# An antibody Fv against the anti-sigma F factor antagonist

Target, the anti-sigma F factor antagonist from Bacillota: MNLEKKIERLTLLLRLDGELDMHTASMVRQAIDSEIEKRGIRTVILNLQDVRFIDSSGLGVILGRYKKLLSLGGKLKITNVPPHIYKIMELSGLPKIINFYLDEAHAYEEGRGA

Starting Fv, with its heavy chain (HC) and light chain (LC) each numbered sequentially: VH: QVQLLESGAELARPGASVKLSCKASGYTFTSLFMQWVRQRPGQGLEWIGAIFPGNGKTRYSQKFKGKATLTADTSSSTASMQLSSLASEDSAVYYCARILLSIDYWGQGTSVTVSS VL: DIQMTQSPSSLSASLGGKVTITCKANQDIYDYLAWYQHKPGKGPRLLIYYADLLQSGISSRFSGSGSGRDYSFSISNLEPEDAATYYCLQTRGTPLTFGGGTKLEIK

Computed backbone of the complex, before any changes:
């Protein structure tokens, strides 16, 4: 799994490529938690365009980072979800609590209006 | 609604093999791992292994490698577990179970009794 | 492998009371912890997932808490139907591992 990271002000963008499973979920957790601690990140955008597979570990890391950011007054935003990944996330109820966006531009625009 | 319907009770002799089945309905069978768990009489729950029906990927507890073989038939939405070289300690109730964020649906259990 | 130590192994309590059961992992499991009720002749039933989230259709008398390695599960306003064996399960990594179980009796 490849993880592309970009930072703008207090927004962390992560583009995930591969399978989001037990091993790679740990990489995502560490990447997010590190930037929260080092730079005071308040908003995280996860682009799932190139995610091919997700299991319970992957669902759990998304949920866990959502809860952590919420506790800090921040936000988790999800973009570019492939249909088969979205179906699994929908079964878990994540779209009811986490904001999903068509693409990164929509995710950035919602955050800029404040 | 999600249902996991397991096959009927098995009575076997030592050294035999049995094949347990679990028919899934109410969700896309190929999209989630199926777990297998057992409970021996008077004991707790033990994880045996898992299969991803979408590609046949399997995971096994070290204790059950060589004992259990997991398969899935996507055309019938049925997961199966073969238990080989049966011994008295293999007598237990065996469950199939679906995992999403955690295991959220269980079969009713299949009793396997190994006796001479 | 991740080991789960569940306490107590058995428990007796009165109707209307409250009980608390604990599970401790030998390493951080990042809230990948669930609680199950198991009655003879039936498959286990999911009560709490991701440490503290209530499963749909489950009474709010059941609750979970904790983080890291230390997790707790409570039942308030005990009812006769709560007599069962309860298990925690970690799903942080394979092999998936259960706690040893807690047999709850209602006196």
């Amino acid at each position: 799994m490849n993880l592309e990271k970009k930072i703008e002000r207090l927004t962390l963008l992560l583009r995930l490529d591969g399978e989001l499973d037990m091993h790679t979920a740990s990489m995502v957790r560490q990447a997010i938690d590190s930037e929260i601690e080092k730079r005071g990140i308040r908003t995280v955008i996860l682009n799932l365009q190139d995610v091919r597979f997700i299991d319970s570990s992957g669902l759990g890391v998304i949920l866990g980072r959502y809860k952590k950011l919420l506790s800090l007054g921040g936000k988790l935003k999800i973009t570019n979800v492939p249909p088969h990944i979205y179906k699994i996330m929908e079964l878990s109820g994540l779209p009811k609590i986490i904001n999903f966006y068509l693409d990164e531009a929509h995710a950035y625009e919602e955050g800029r209006g404040a | 609604q999600v249902q996991l319907l397991e096959s009927g009770a098995e009575l076997a002799r030592p050294g035999a093999s049995v094949k347990l089945s679990c028919k899934a309905s109410g969700y896309t069978f190929t999209s989630l791992f199926m777990q297998w768990v057992r409970q021996r009489p008077g004991q707790g729950l033990e994880w045996i292994g898992a299969i991803f029906p979408g590609n046949g990927k399997t995971r096994y507890s070290q204790k059950f490698k060589g004992k259990a073989t997991l398969t899935a038939d996507t055309s019938s939405s049925t997961a199966s577990m073969q238990l080989s070289s049966l011994a008295s300690e293999d007598s237990a109730v065996y469950y199939c179970a679906r995992i999403l964020l955690s295991i959220d649906y269980w079969g009713q259990g299949t009793s396997v009794t190994v006796s001479s | 492998d991740i080991q789960m130590t569940q306490s107590p192994s058995s428990l007796s309590a009165s109707l209307g009371g409250k009980v608390t059961i604990t599970c401790k992992a030998n390493q951080d499991i990042y809230d990948y912890l669930a609680w199950y009720q198991h009655k003879p002749g039936k498959g286990p039933r999911l009560l709490i997932y991701y440490a503290d989230l209530l499963q749909s259709g489950i009474s709010s008398r059941f609750s979970g808490s904790g983080s890291g390695r230390d997790y707790s599960f409570s039942i308030s306003n005990l009812e006769p139907e709560d007599a069962a064996t309860y298990y925690c399960l970690q799903t942080r990594g394979t092999p998936l591992t259960f706690g040893g179980g807690t047999k709850l009796e209602i006196k």

All structures and binding outcomes here come from computation, and none has been measured.

## The first and second CDRs

Step 1 makes the change LC Y50S in CDR-L2, and the variant's predicted grip is about the same as that of the template, the best design so far. LC Tyr50 lies along a target helix, against Gly60, Leu63, Gly64 and Lys67, and hydrogen-bonds to the Gly60 backbone. Serine gives this up but hydrogen-bonds to Lys67, which also gains a salt bridge from LC Asp31. The new polar contacts may offset the lost packing.

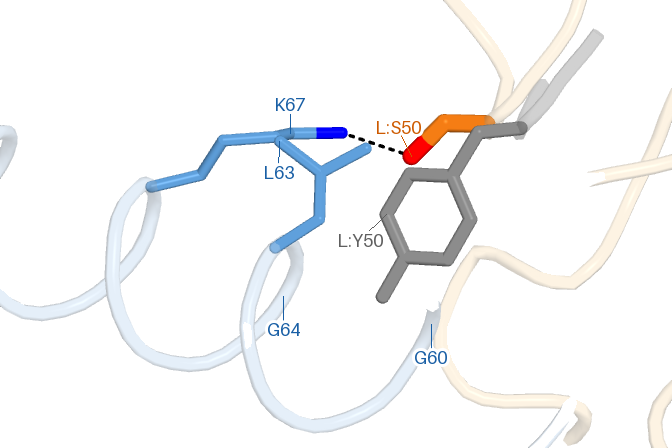
LC Y50S beside target Gly60, Leu63, Gly64 and Lys67, with the old side chain gray, the new one orange and target residues blue. Only one of the repeated predictions is pictured each time, with dashes for its possible hydrogen bonds; some don't hold up in repeat predictions, and the text doesn't count them.

Step 2 is HC F52M in CDR-H2, and the modelled interface is likely as good as the template's. Both side chains rest on Phe53 in a target loop, so this hydrophobic contact does not seem to require a ring.

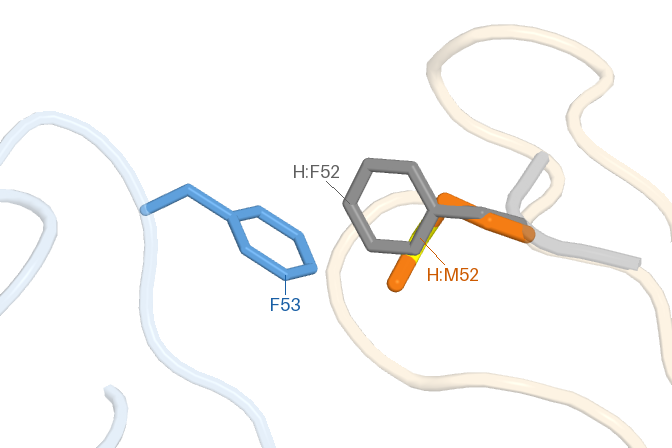
HC F52M beside target Phe53.

Step 3 pairs HC S31N in CDR-H1 with LC Y30H in CDR-L1; predicted binding holds steady. Asparagine keeps the contact with target Ile88, and histidine the one with target Arg29. LC Arg92 no longer sits close to the like charge of Arg29, without any evident net benefit.

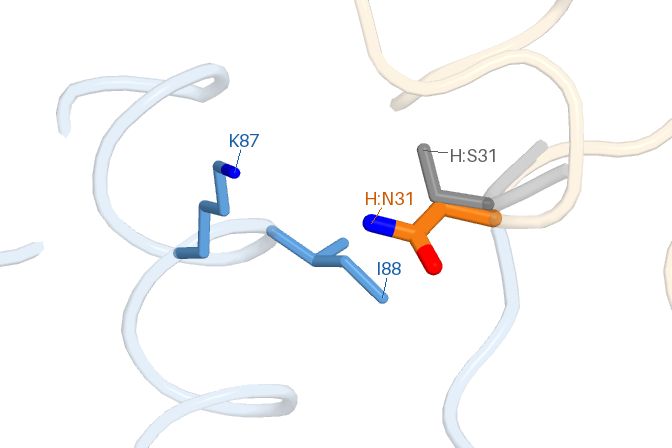
HC S31N beside target Lys87 and Ile88.

Step 4 is LC Y50L, which is predicted to make the binder stick far less tightly. The model cannot place this variant reliably, so there are no new contacts to read. Branched leucine may fit the glycine-rich helix face poorly, offering neither tyrosine's flat ring nor serine's hydroxyl.

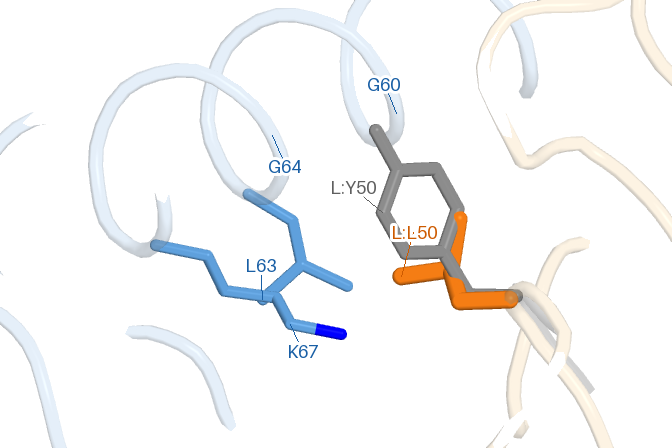
LC Y50L, laid onto the template's pose, beside target Gly60, Leu63, Gly64 and Lys67.

## CDR-H3 and its surroundings

Step 5 combines HC S31N with HC L100M, and the computed grip is much looser than before. HC Asn31 still touches target Ile88. In CDR-H3, HC Leu100 meets target Leu59, Leu91 and Ser92, while methionine keeps only the last two. Since S31N is tolerated in step 3, suspicion falls on methionine, but it is not tested alone, and this small shift hardly explains so large a drop.

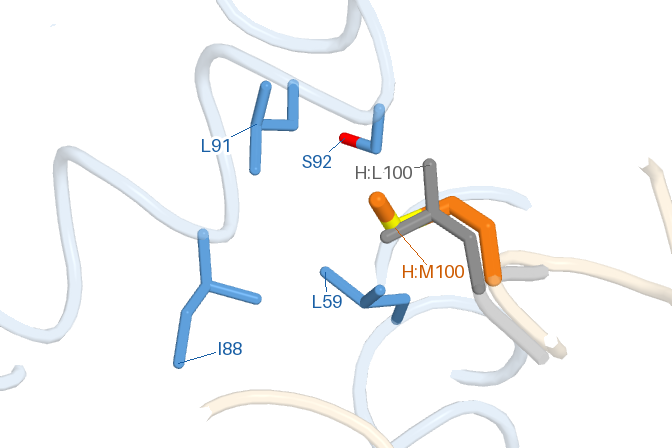
HC L100M among target Leu59, Ile88, Leu91 and Ser92.

Step 6 is HC I99D, and the modelled interface is likely better than the template's. Isoleucine merely rests against target Ser56, whereas aspartate hydrogen-bonds to it, plausibly a better match for a small polar residue. The surroundings shift too: HC Phe33 now meets target Asp55, and LC Thr94 meets target Met22. Meanwhile HC Leu100 leaves target Leu59, HC Leu101 leaves target Leu63, and LC Arg92 loses its hydrogen bond to target Ser26. This variant becomes the template.

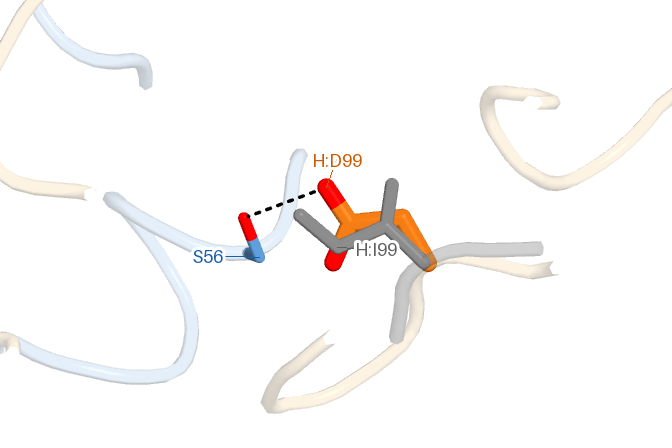
HC I99D beside target Ser56.

Step 7 joins HC L100H with LC Y50T; relative to the template, predicted binding deteriorates sharply. No trustworthy pose emerges. The changes remove a leucine from target Leu91 and Ser92 and a ring from the target's Gly60 helix, and either or both could be responsible.

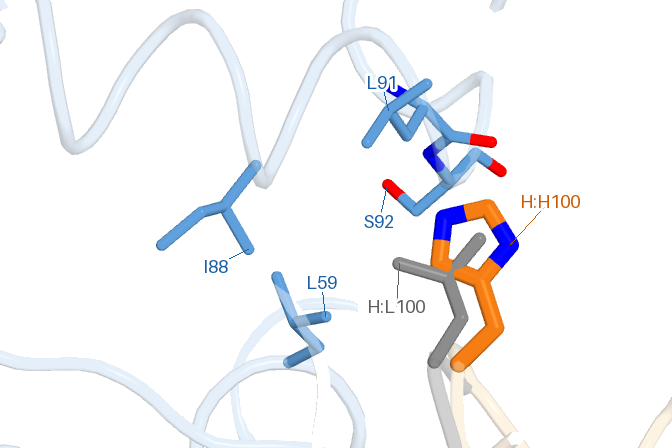
HC L100H among target Leu59, Ile88, Leu91 and Ser92.

Step 8 makes HC D99I together with LC T94D in CDR-L3, and the binder is expected to stick about as before. Isoleucine trades the hydrogen bond to target Ser56 for packing, and the three contacts lost in step 6 return. HC Phe33 and HC Arg59 lose their packing and salt bridge, respectively, with target Asp55. LC Asp94 touches target Met22 just as threonine does, so the contacts leave unclear why undoing step 6 costs nothing here. The template keeps HC Asp99.

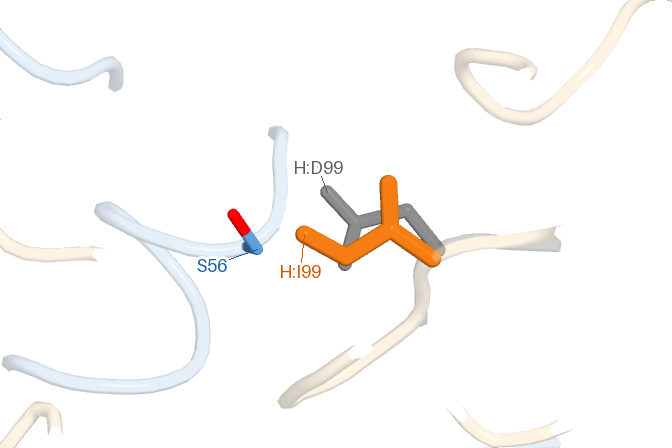
HC D99I beside target Ser56.

Step 9 is HC L100Q, and the predicted grip is looser than before. Glutamine stays against target Leu91 and Ser92 and even hydrogen-bonds to the Leu91 backbone. HC Leu101 regains target Leu63, while HC Ser31 loses target Ile88. The new bond may not repay the cost of placing an amide in a largely hydrophobic patch. With methionine also suspect, leucine's shape may matter as well as its lack of polarity.

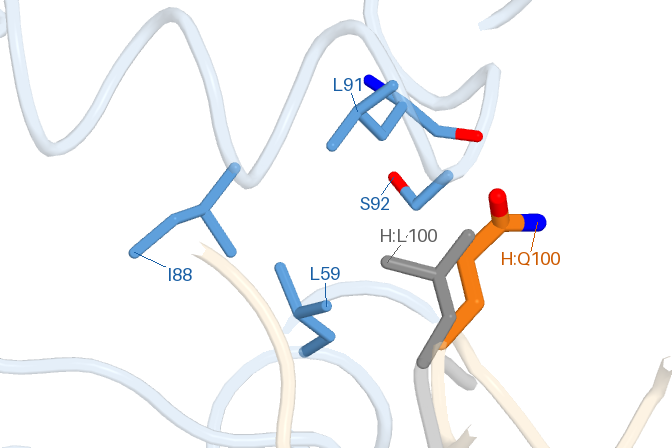
HC L100Q among target Leu59, Ile88, Leu91 and Ser92.

## CDR-L3 and the target's helices

Step 10 pairs HC S31L with LC R92E, and the modelled interface is likely better than the template's. HC Leu31 extends serine's contact with target Ile88 to target Lys87, offering a hydrophobic surface to both. In CDR-L3, glutamate removes a positive charge from beside target Arg29, though it only grazes Arg29 and Met22 and forms no salt bridge. Added packing and relieved repulsion are both plausible, and their shares cannot be separated. Both changes enter the template.

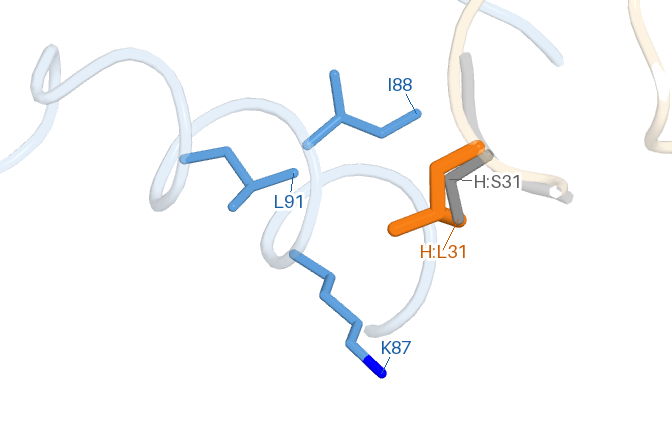
HC S31L beside target Lys87, Ile88 and Leu91.

Step 11 is LC L96M in CDR-L3; predicted binding persists essentially unchanged. Leucine only brushes target Met22, and methionine makes no lasting contact. LC Thr94 also slips off Met22, and HC Leu31 off target Lys87, suggesting that these contacts contribute little.

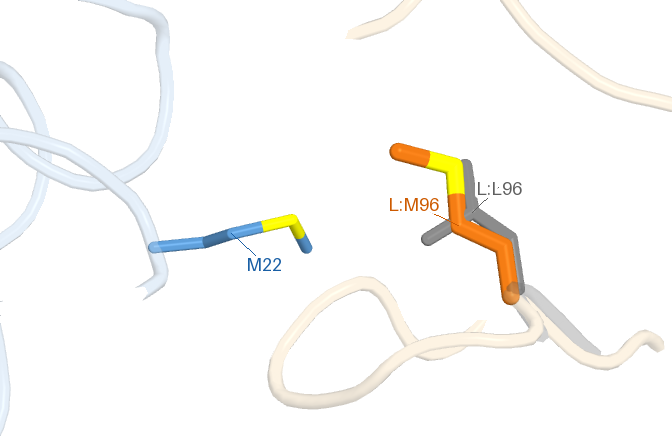
LC L96M near target Met22.

Step 12 combines HC L101W with LC Y50F, and the binder is expected to stick about as tightly as before. In CDR-H3, tryptophan keeps leucine's contacts with target Leu59 and Ser92, reaches target Leu63 and Leu94, and hydrogen-bonds to the Ser92 backbone. LC Phe50 preserves tyrosine's packing but cannot bond to target Gly60, and HC Leu31 leaves target Lys87. Gains and losses may cancel, or each may be small.

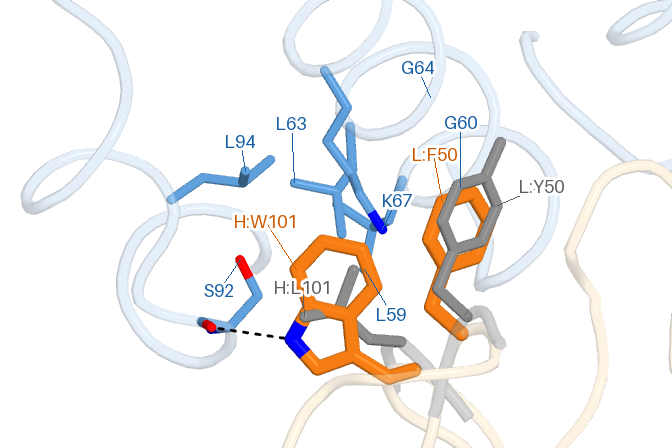
LC Y50F and HC L101W among target Leu59, Gly60, Leu63, Gly64, Lys67, Ser92 and Leu94.

## CDR-L1 and the outer contacts

Step 13 makes HC D99S and LC Y32F, and the computed grip is looser than before. The shorter serine loses hold of target Ser56. In CDR-L1, phenylalanine still lies on target Ser57 and Gly60 but lacks the hydroxyl with which tyrosine bonds to the backbone of Ser57 and Val61. Both changes remove hydrogen bonds, so neither can take the blame alone.

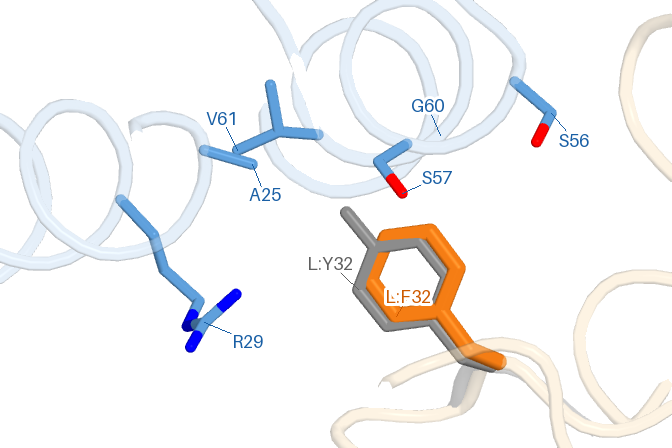
LC Y32F beside target Arg29, Ser57, Gly60 and Val61.

Step 14 pairs LC Y30V with LC L53Y, and the modelled interface is likely on a par with the template's. Valine keeps the contact with target Arg29. In CDR-L2, LC Tyr53 retains leucine's contact with target Leu63 but not with Lys67. That lysine also parts from LC Tyr50 and gains a salt bridge with LC Asp31, an exchange that may even out.

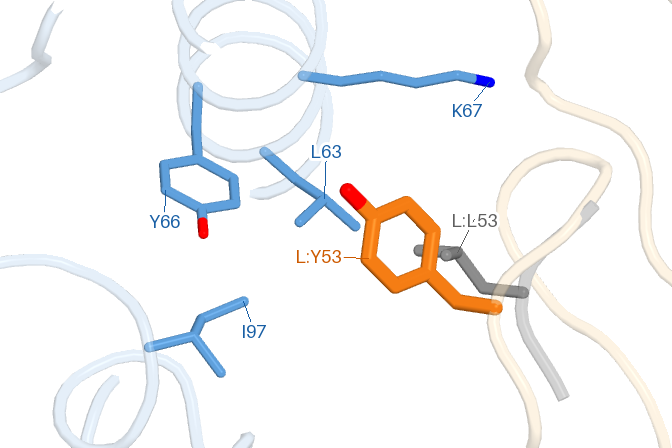
LC L53Y beside target Leu63, Tyr66, Lys67 and Ile97.

Step 15 is LC Y32L; relative to the template, predicted binding deteriorates. Leucine makes no stable contact, forfeiting both the packing on target Ser57 and Gly60 and the backbone bonds to Ser57 and Val61. HC Leu31 also leaves target Lys87, but that happens harmlessly in other steps. Tyrosine probably suits this spot because small target residues let its ring approach and its hydroxyl reach the main chain.

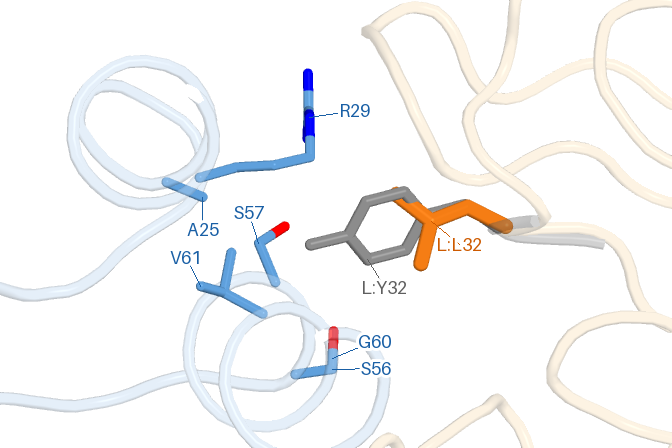
LC Y32L beside target Arg29, Ser57, Gly60 and Val61.

Step 16 joins HC L31M with HC K57T, and the binder is predicted to stick much as before. Methionine covers target Lys87 and Ile88 as leucine does. In CDR-H2, threonine gives up lysine's salt bridge with target Glu19 and finds no replacement. That ion pair may be worth little, as is common where water competes for the charges.

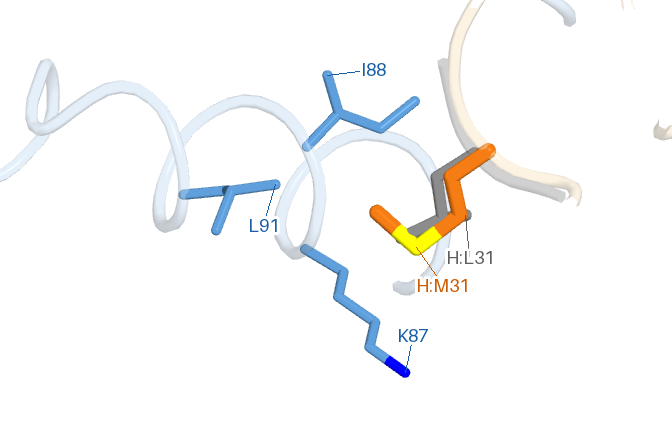
HC L31M beside target Lys87, Ile88 and Leu91.

Step 17 is LC Y30N, and the predicted grip is neither noticeably tighter nor looser. Asparagine rests on target Arg29, as tyrosine, histidine and valine do, suggesting an undemanding position. HC Leu31 again loses target Lys87 at no apparent cost.

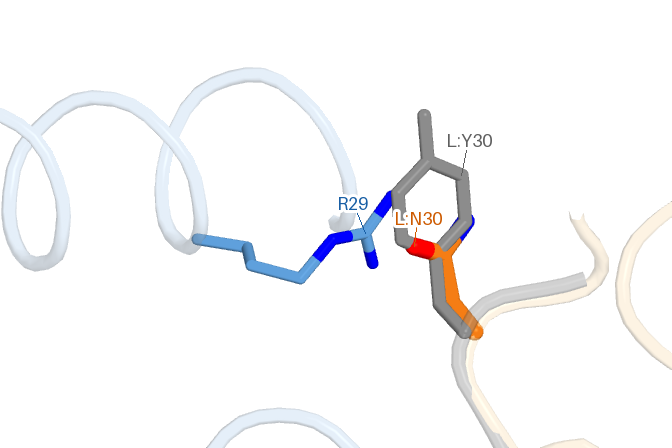
LC Y30N beside target Arg29.

## The interface as a whole

The best design is the template from step 10, carrying HC S31L, HC I99D and LC R92E. It is predicted to bind better than the starting Fv, and its interface is modelled with confidence.

Its sequence: VH: QVQLLESGAELARPGASVKLSCKASGYTFTLLFMQWVRQRPGQGLEWIGAIFPGNGKTRYSQKFKGKATLTADTSSSTASMQLSSLASEDSAVYYCARDLLSIDYWGQGTSVTVSS VL: DIQMTQSPSSLSASLGGKVTITCKANQDIYDYLAWYQHKPGKGPRLLIYYADLLQSGISSRFSGSGSGRDYSFSISNLEPEDAATYYCLQTEGTPLTFGGGTKLEIK

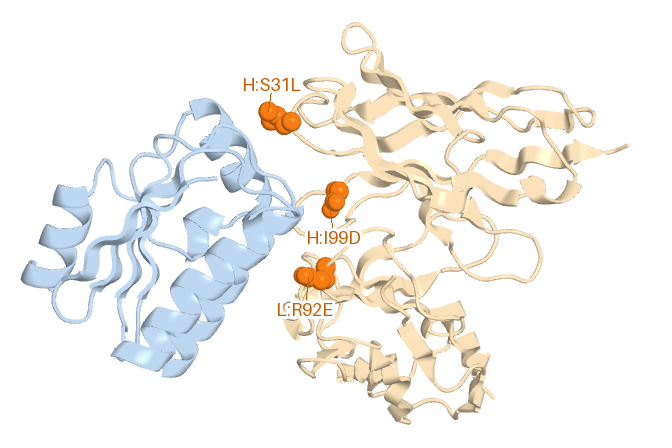
The final complex, with the target pale blue, the binder pale orange and the side chains that differ from the start as orange spheres.

The predictions favor aromatic residues against the target helix running from Ser56 to Lys67. LC Tyr32 supplies both a ring and backbone hydrogen bonds, and designs replacing it fare worse. LC position 50 accepts tyrosine, serine or, alongside HC Trp101, phenylalanine. Avoid leucine there, and treat threonine as suspect.

In CDR-H3, they favor aspartate at HC 99 to bond with target Ser56, although isoleucine matches it when paired with LC Asp94. Keep leucine at HC 100 against target Leu91 and Ser92: glutamine is unfavorable, and methionine and histidine appear only in much poorer designs. HC 101 takes a large hydrophobic residue against target Leu59.

Toward the edges, the predictions favor leucine or methionine at HC 31 over target Ile88, together with glutamate rather than arginine at LC 92 near target Arg29. LC 30, 53 and 96 and HC 52 and 57 tolerate the replacements tried and appear to offer the most freedom.